A tryptophan on a β-strand of HicB, an antitoxin from Micrococcaceae, sat at the center of this site, with both chains of an antibody Fv gathered around it.

The target sequence: MTKKITVTANRWAHGWELIIDEDKATQVRSLAKAQQQVRDYFDTLEPELDHSDLVVHLVYADVEEELRQAREAQAAARKAEEEAAQKVRAVVAQLRSEGVSLADTAALLEVSKSRIQQLQAA

The starting design: VH: QVQLQESGPGLVKPSETLSLTCTVSGGSSSGLSGRSGWIRQPPGKGLEWIGSIFHNGIADYNPSLKSRVTISVDTSKNQFSLKMNSMTAADTAVYYCARTNNALLRGLPRGGGSLFAYWGQGTLVTVSS VL: QSALTQPPSVSGAPGQRVAISCTGSSANIGAGSNVHWYQQLPRTAPKLLIYGNNKRPSGVPDRFSGSQSGTSASLVITGLQPEDEADYFCQSDDYGIPTLVFGTGTKVTVL

Structure prediction before any mutation:
Amino acid sequence: MTKKITVTANRWAHGWELIIDEDKATQVRSLAKAQQQVRDYFDTLEPELDHSDLVVHLVYADVEEELRQAREAQAAARKAEEEAAQKVRAVVAQLRSEGVSLADTAALLEVSKSRIQQLQAA
Amino acid sequence: QVQLQESGPGLVKPSETLSLTCTVSGGSSSGLSGRSGWIRQPPGKGLEWIGSIFHNGIADYNPSLKSRVTISVDTSKNQFSLKMNSMTAADTAVYYCARTNNALLRGLPRGGGSLFAYWGQGTLVTVSS
Amino acid sequence: QSALTQPPSVSGAPGQRVAISCTGSSANIGAGSNVHWYQQLPRTAPKLLIYGNNKRPSGVPDRFSGSQSGTSASLVITGLQPEDEADYFCQSDDYGIPTLVFGTGTKVTVL
């Protein structure tokens, strides 16, 4: 079972303090090592539990809001791409059911005939 | 309530090694989670950071002292220690151990290395023949 | 440079306002390190007075306040009282060296 925890990062002179809660903290020289360091910390603190699935969500207050906004924009873009793909598949299905040839369908959509075959198979 | 107590000799001969231990009691003792540090103050003078250490033994030192200082931690005893080699009269000072407060740190993006919320009472170390 | 610069002393009469400057550089306060302040009463250990530039830990009276701007920080004591006579030190991370740097210390005298 994947377990996610939020860890606050504080930038100090020699690296990053990782604050888990008021009683638990550790550190890394680079945030790239934070995932493994937090797992190692919990392996020491709670050796009877399996922490291999522990996922660390880092928060750095200086950029938290900007990063949240960027992630929301990325998710919206992925959804828009999915919706556009569904609409294109629907157009292909309609044209083909009306008897429009593969070649003519490809011409209308400005793609190759093989692309039309891919969209029909989906 | 978190309490810190320095222990070790108050007199050290020139050229010998100072060894101090800080024992942490009270509050949460989750393996000395958070930053522990050593600070000194020569009589009548200011404060000087010596170094800091985390539970996993990773230590960082004042560059001016680094060549002769070692800080270590024993999480099973809730202790951290200072060794300083080649002591001279200039090293005569009150030596403090100190620790951070993780709850206060959570509200800060930067500058956490300088936050020392809990201090020992200090121990005077005199370097004299 | 291994220290933040503070005036050696400031003084005031009871009830007055005193201010203590703490001057750093672009590598410490100017790089966005939070500044912390410590009060050291005679013959005692330092005590955390202000953290995170302007925050008071529990038990510190609201006549103590802190601020930061540019490469400098300031501690202000309003309503000065005789028990405020002490040494005051600022502290900051320095990201350039790197190290931690204390201020040179300021003795507050209550007249």

Every structure and outcome here came from computational prediction, and none was checked by experiment. The prefixes H: and L: mark the antibody's heavy and light chains, each numbered sequentially, and unprefixed residues belong to the target. Each round was made from, and compared with, the template, meaning the best design so far.

Round 1 tried H:S30R + H:R35I + H:P109S. H:Ser30 grazed Leu45, H:Arg35 in CDR-H1 lay against Trp12 and formed a salt bridge with Glu17, and H:Pro109 in CDR-H3 touched Tyr60 and Asp62 while bonding to Arg11, backbone to backbone. The result was a large predicted loss, with no reliable placement of the antibody. Removing the salt bridge may have contributed.

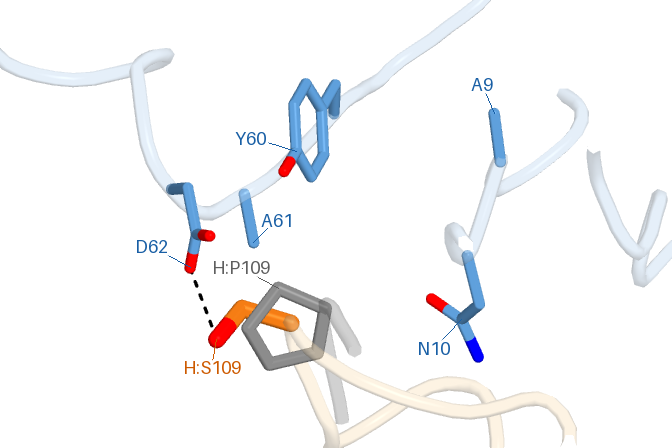
H:P109S near Asn10, Tyr60 and Asp62, with the old side chain in gray, the new one in orange and target residues in blue. Each close-up shows one of several predicted models, with close polar atoms joined by dashes; a bond that most other predictions lack is treated as absent in the text.

Round 2 combined H:F54R + L:D93L + L:L100F. All three original residues touched Trp12. H:Phe54 in CDR-H2 also covered Glu17, Thr26 and Gln27, and L:Asp93 in CDR-L3 hydrogen-bonded to the Ala13 backbone. A large predicted loss followed, and the binding mode became uncertain. The tryptophan's surroundings may not have tolerated so much reshaping.

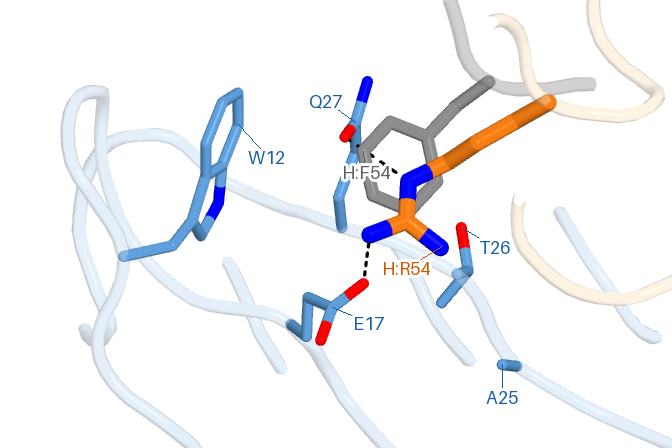
H:F54R beside Trp12, Glu17, Thr26 and Gln27.

In round 3 came H:S33L + H:N56Y + H:N102D. H:Ser33 touched Lys24 and hydrogen-bonded to Tyr41 and the Ala25 backbone, H:Asn56 brushed Gln27 and Gln37, and H:Asn102 bonded to the Glu22 backbone. The predicted loss was large, leaving no trustworthy complex. Leucine lacks serine's hydroxyl, and an aspartate near Glu22 could have been repelled.

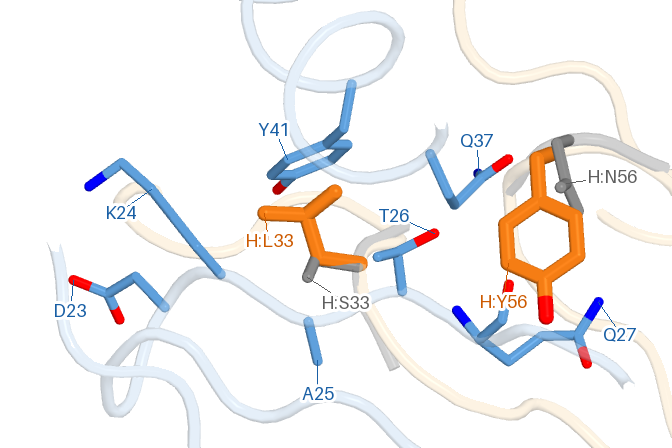
H:N56Y and H:S33L near Ala25, Gln37 and Tyr41, overlaid on the earlier design's pose.

Round 4 paired H:F54S + H:G113L, replacing the ring over Thr26 and Gln27 and a glycine that skimmed Trp12 and Glu17. This was a predicted loss, again without a dependable structure. Serine may have left a hollow, or leucine may have crowded the loop.

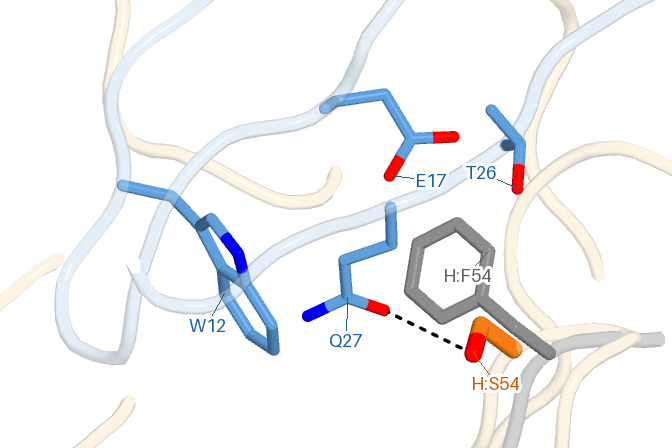
H:F54S with Trp12, Glu17, Thr26 and Gln27.

Round 5 introduced H:N56D + H:R106L + L:L100I. H:Asn56 only just reached Gln27 and Gln37, H:Arg106 rested on Ile19, and L:Leu100 rested on Trp12. The set gave a predicted gain and became the template. H:Asp56 now hydrogen-bonded to both glutamines, H:Leu106 covered Ile19 and Asp21, and L:Ile100 stayed on Trp12. A carboxylate readily accepts bonds from glutamine amides, and leucine suits a nonpolar neighbor like Ile19, so either could have helped.

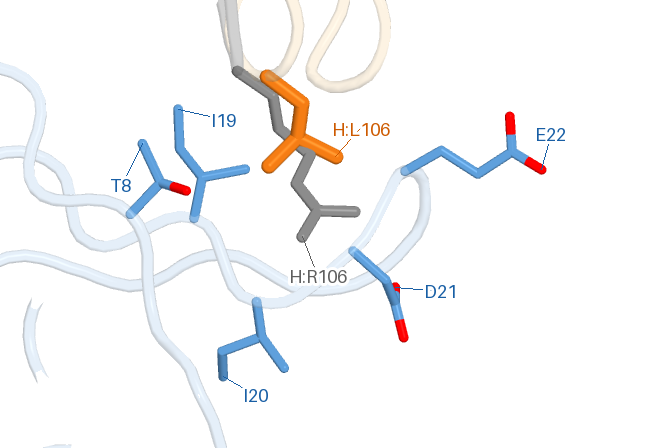
H:R106L beside Ile19 and Asp21.

Round 6 tested H:S33T + H:L106Q + L:Y95N. H:Ser33 bonded to the Asp23 and Ala25 backbones, H:Leu106 lay over Ile19 and Asp21, and L:Tyr95 spanned Arg11, Trp12 and Ala13. The outcome was a large predicted loss. H:Thr33 kept the Asp23 bond but not the one to Ala25, H:Gln106 found the Ile20 backbone, and L:Asn95 made no lasting contact. Bonds from CDR-H2 to Thr26 and Gln37 also vanished. The new bond apparently could not offset these, or the missing tyrosine ring.

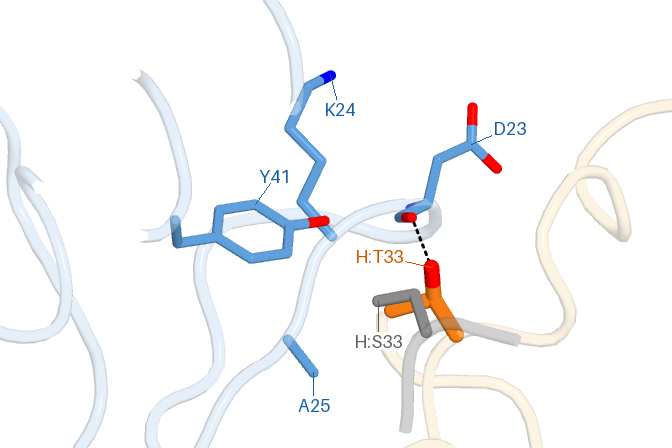
H:S33T among Asp23, Lys24, Ala25 and Tyr41.

Round 7 made H:L105N + L:D93E, changing a leucine on Ile19 and the aspartate bonded to the Ala13 backbone. It brought a large predicted loss and an unresolved binding mode. Asparagine offers Ile19 little nonpolar surface, and glutamate may have overshot the backbone despite keeping the charge.

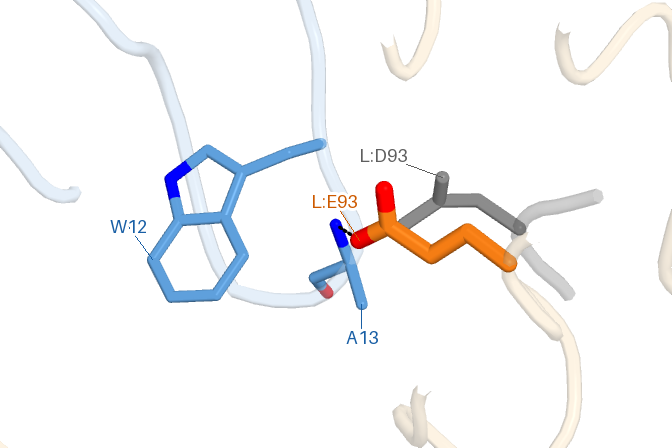
L:D93E next to Trp12 and Ala13.

Round 8 turned to H:T100S + H:N102M in CDR-H3. H:Thr100 had no consistent target contact, while H:Asn102 touched Ile19 and bonded to the Glu22 backbone. A predicted gain made this the new template. H:Ser100 also stayed clear of the target, but H:Met102 stretched across Ile19 and Glu22 through Ala25. That broader coverage may have compensated for its own lost bond and the one between H:Ser33 and Asp23.

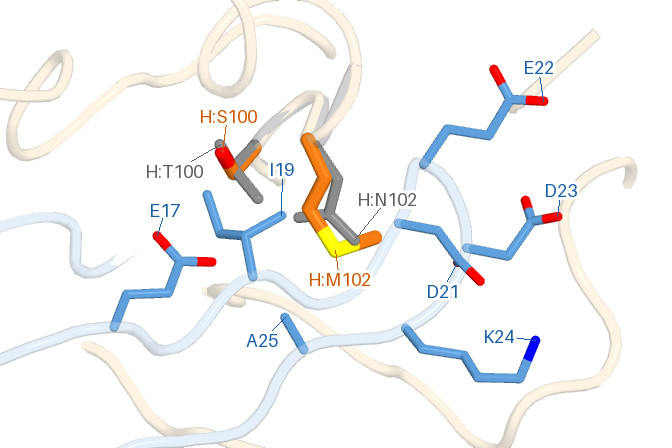
H:N102M and H:T100S, with Ile19 and the stretch from Asp21 to Ala25.

Round 9 applied H:R35F + H:L106D + L:D93M. H:Arg35 and L:Asp93 flanked Trp12, the latter still bonded to Ala13, and H:Leu106 touched Ile19 and Asp21. The predicted loss was large, and no credible arrangement emerged. An aspartate beside Asp21 risks repulsion, and methionine cannot reproduce the bond to Ala13.

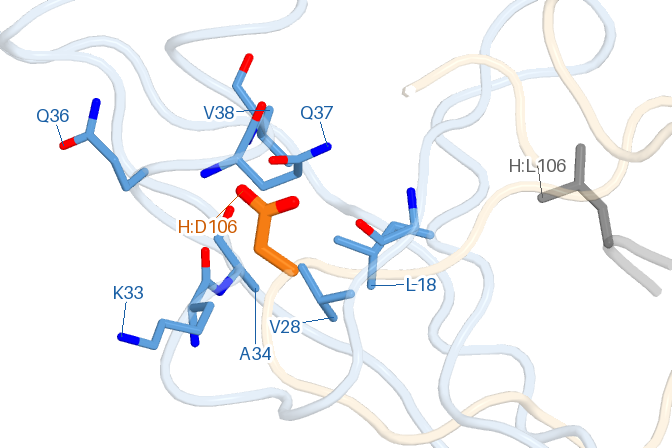
H:L106D overlaid on the earlier design's pose, with Leu18, Gln27, Val28 and Gln37 among the target residues drawn.

Round 10 altered CDR-H2 with H:F54A + H:D56P. The phenylalanine touched Trp12, Glu17 and Gln27, and the aspartate bonded to Gln27 and Gln37. The pair produced a predicted loss. H:Ala54 reached only Gln27. H:Pro56 met Tyr41 and made a backbone bond to Thr26, but the glutamine bonds disappeared and neighboring H:His55 let go of Thr26. The loop seemed to give up more than it recovered.

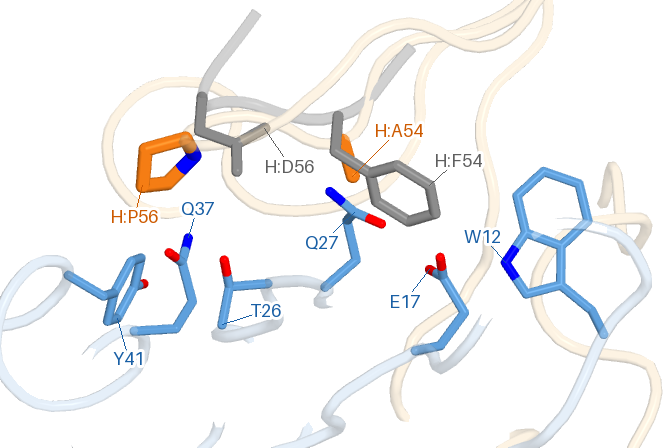
H:D56P and H:F54A near Trp12, Thr26, Gln27, Gln37 and Tyr41.

Round 11 enlarged two side chains with H:D56E + H:L106F: the aspartate bonded to the glutamines and the leucine on Ile19 and Asp21. A large predicted loss resulted, with the antibody's position in doubt. Both substitutions kept the general chemistry, which suggests that size or shape mattered at one or both sites.

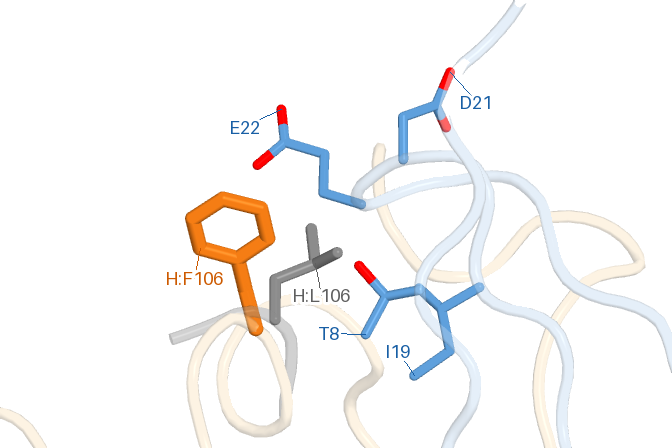
H:L106F near Thr8, Ile19 and Asp21, overlaid on the earlier design's pose.

Round 12 brought H:G112R + H:S114N + L:I100V. The H:Gly112 backbone bonded to Asn10, H:Ser114 grazed Trp12, and L:Ile100 leaned on the same ring. This too was a large predicted loss without a convincing complex. Arginine may not have fitted where a glycine ran so close to the target strand.

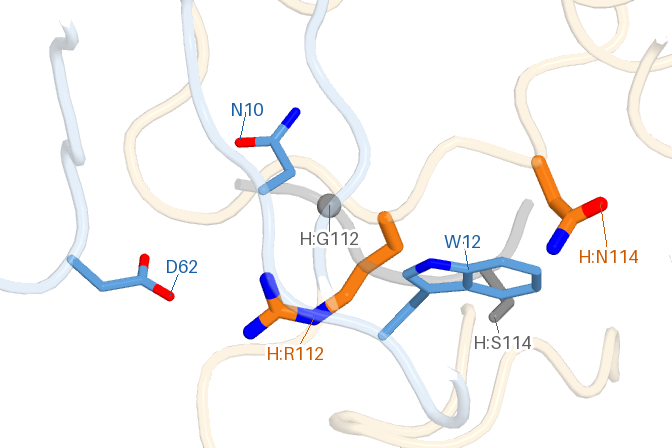
H:G112R and H:S114N near Asn10, Trp12 and Asp62.

Round 13 used H:M102N + H:G107L + H:S114P. H:Met102 covered Ile19 and Glu22 through Ala25, H:Gly107 had no regular contact, and H:Ser114 lightly touched Trp12. The combination earned a predicted gain and took over as the template. H:Pro114 settled against Trp12, the restored H:Asn102 bonded to the Asp21 and Glu22 backbones, and H:Leu107 stayed off the target. The backbone bond to Asn10 moved from the loop's glycines to H:Leu105. Proline stacks well on aromatic rings and may also have stiffened the loop, though no substitution was tested alone.

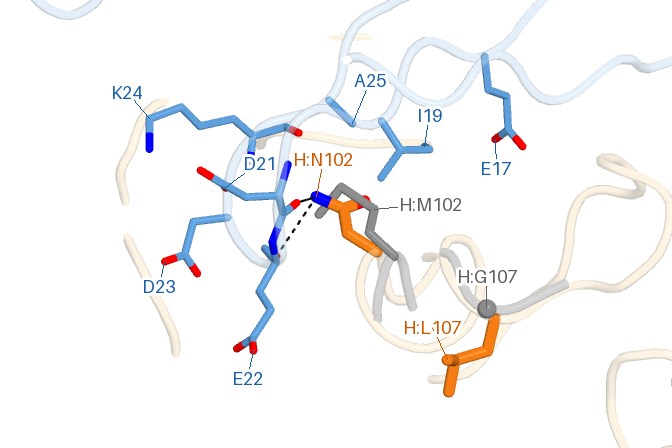
H:M102N and H:G107L, with Ile19, Asp21 and Glu22 among the residues drawn.

Round 14 examined H:D56N + L:D93S + L:I100L. H:Asp56 held Gln27 and Gln37, L:Asp93 touched Trp12 and bonded to Ala13, and L:Ile100 touched Trp12. It ended in a predicted loss. H:Asn56 merely brushed Thr26 and Gln37, L:Ser93 kept the Ala13 bond but left Trp12, and L:Leu100 remained on the ring. Together with round 5, this hinted that the glutamines preferred aspartate to asparagine.

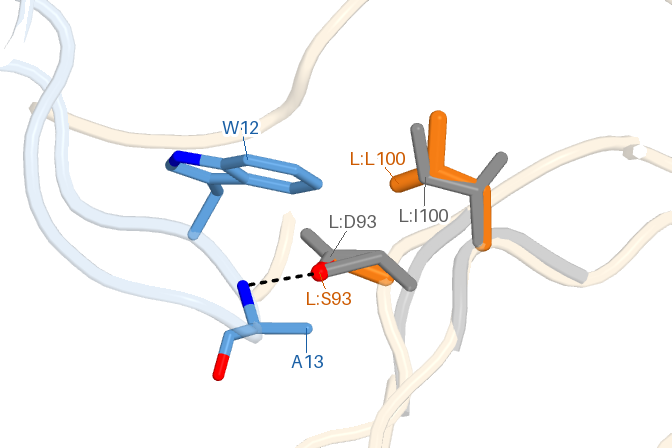
L:D93S and L:I100L beside Trp12 and Ala13.

Round 15 comprised H:S52G + H:F54Y + H:D60W. H:Ser52 skimmed Trp12, H:Phe54 covered Glu17, Thr26 and Gln27, and H:Asp60 touched Trp12 and His14 while forming a salt bridge with Arg29. The predicted loss was large. H:Gly52 lost contact, H:Tyr54 added a bond to Glu17, and H:Trp60 lay against His14 and Gln27 with no salt bridge. H:Ser33 lost its bonds to Ala25 and Tyr41, and H:His55 its bond to Thr26. Fresh bonds formed elsewhere, but the added bulk may have displaced these better-fitting ones.

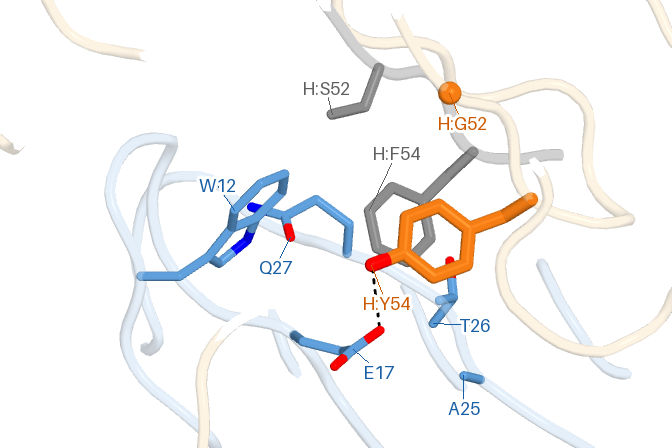
H:F54Y and H:S52G near Trp12, Glu17, Thr26 and Gln27.

Round 16 tried H:F54N + L:D93Y + L:P98S. The phenylalanine lay across Glu17, Thr26 and Gln27, the aspartate sat by Trp12 and Ala13, and the proline touched Ala13. A large predicted loss left the docking uncertain. Asparagine probably covered less than the ring had, and tyrosine may have crowded Ala13.

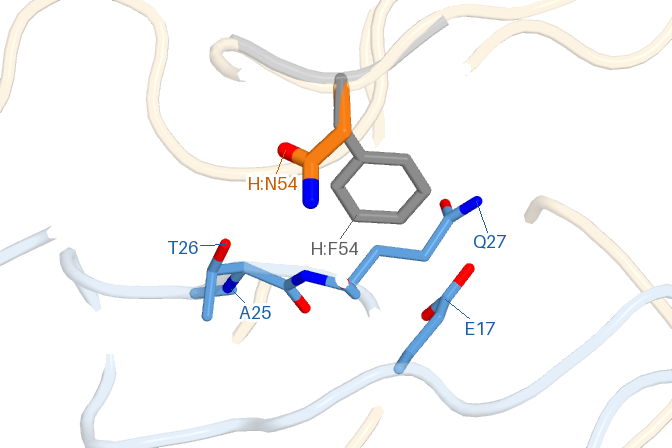
H:F54N with Glu17, Ala25, Thr26 and Gln27.

Round 17 replaced two glycines with H:G34N + H:G113D. H:Gly34 grazed Ala25, and H:Gly113 bonded to Arg11, backbone to backbone. The predicted loss was large, and no reliable complex formed. Either position may have needed glycine's small size or flexibility.

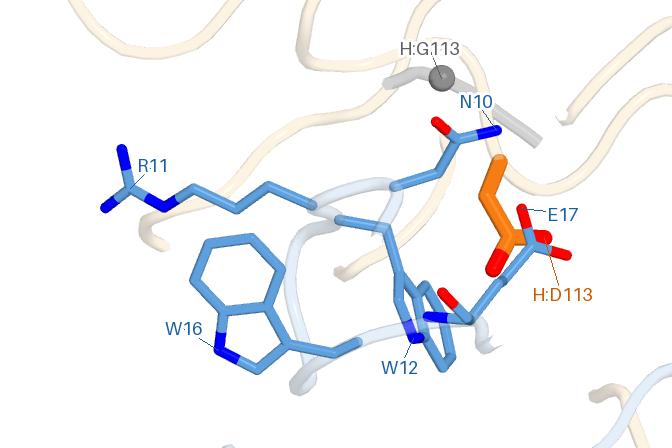
H:G113D near Arg11, Trp12 and Glu17, overlaid on the earlier design's pose.

The template from round 13 was the best design overall, a large predicted gain over the start with a confidently modelled interface. It carried H:N56D + H:T100S + H:R106L + H:G107L + H:S114P + L:L100I.

Its sequence: VH: QVQLQESGPGLVKPSETLSLTCTVSGGSSSGLSGRSGWIRQPPGKGLEWIGSIFHDGIADYNPSLKSRVTISVDTSKNQFSLKMNSMTAADTAVYYCARSNNALLLLLPRGGGPLFAYWGQGTLVTVSS VL: QSALTQPPSVSGAPGQRVAISCTGSSANIGAGSNVHWYQQLPRTAPKLLIYGNNKRPSGVPDRFSGSQSGTSASLVITGLQPEDEADYFCQSDDYGIPTIVFGTGTKVTVL

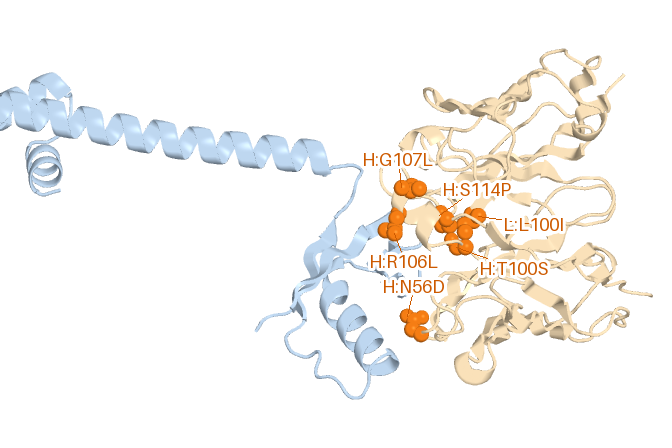
The final complex, with the target in pale blue, the antibody in pale orange and side chains that differ from the start as orange spheres.

The predictions favored enclosing Trp12 with H:Arg35, H:Trp49, H:Pro114, L:Tyr95 and L:Ile100, with the short L:Asp93 bonding to the Ala13 backbone. They favored leucines at H:105 and H:106 over Ile19, phenylalanine at H:54 across Thr26 and Gln27, and aspartate at H:56 for Gln27 and Gln37. H:Ser33 and H:His55 supplied hydrogen bonds around Ala25, Thr26 and Tyr41, while H:102 accommodated either asparagine or methionine. Salt bridges joined H:Arg35 to Glu17, H:Asp60 to Arg29 and H:Arg110 to Asp62, and the CDR-H3 glycines paired with the Arg11 backbone.

Since substitutions always came in groups, the cautions are inferences. The predictions disfavored designs that replaced H:Phe54 or L:Asp93, put polar residues on Ile19, added acids near Asp21 and Glu22, or gave side chains to the glycines running along the target strand.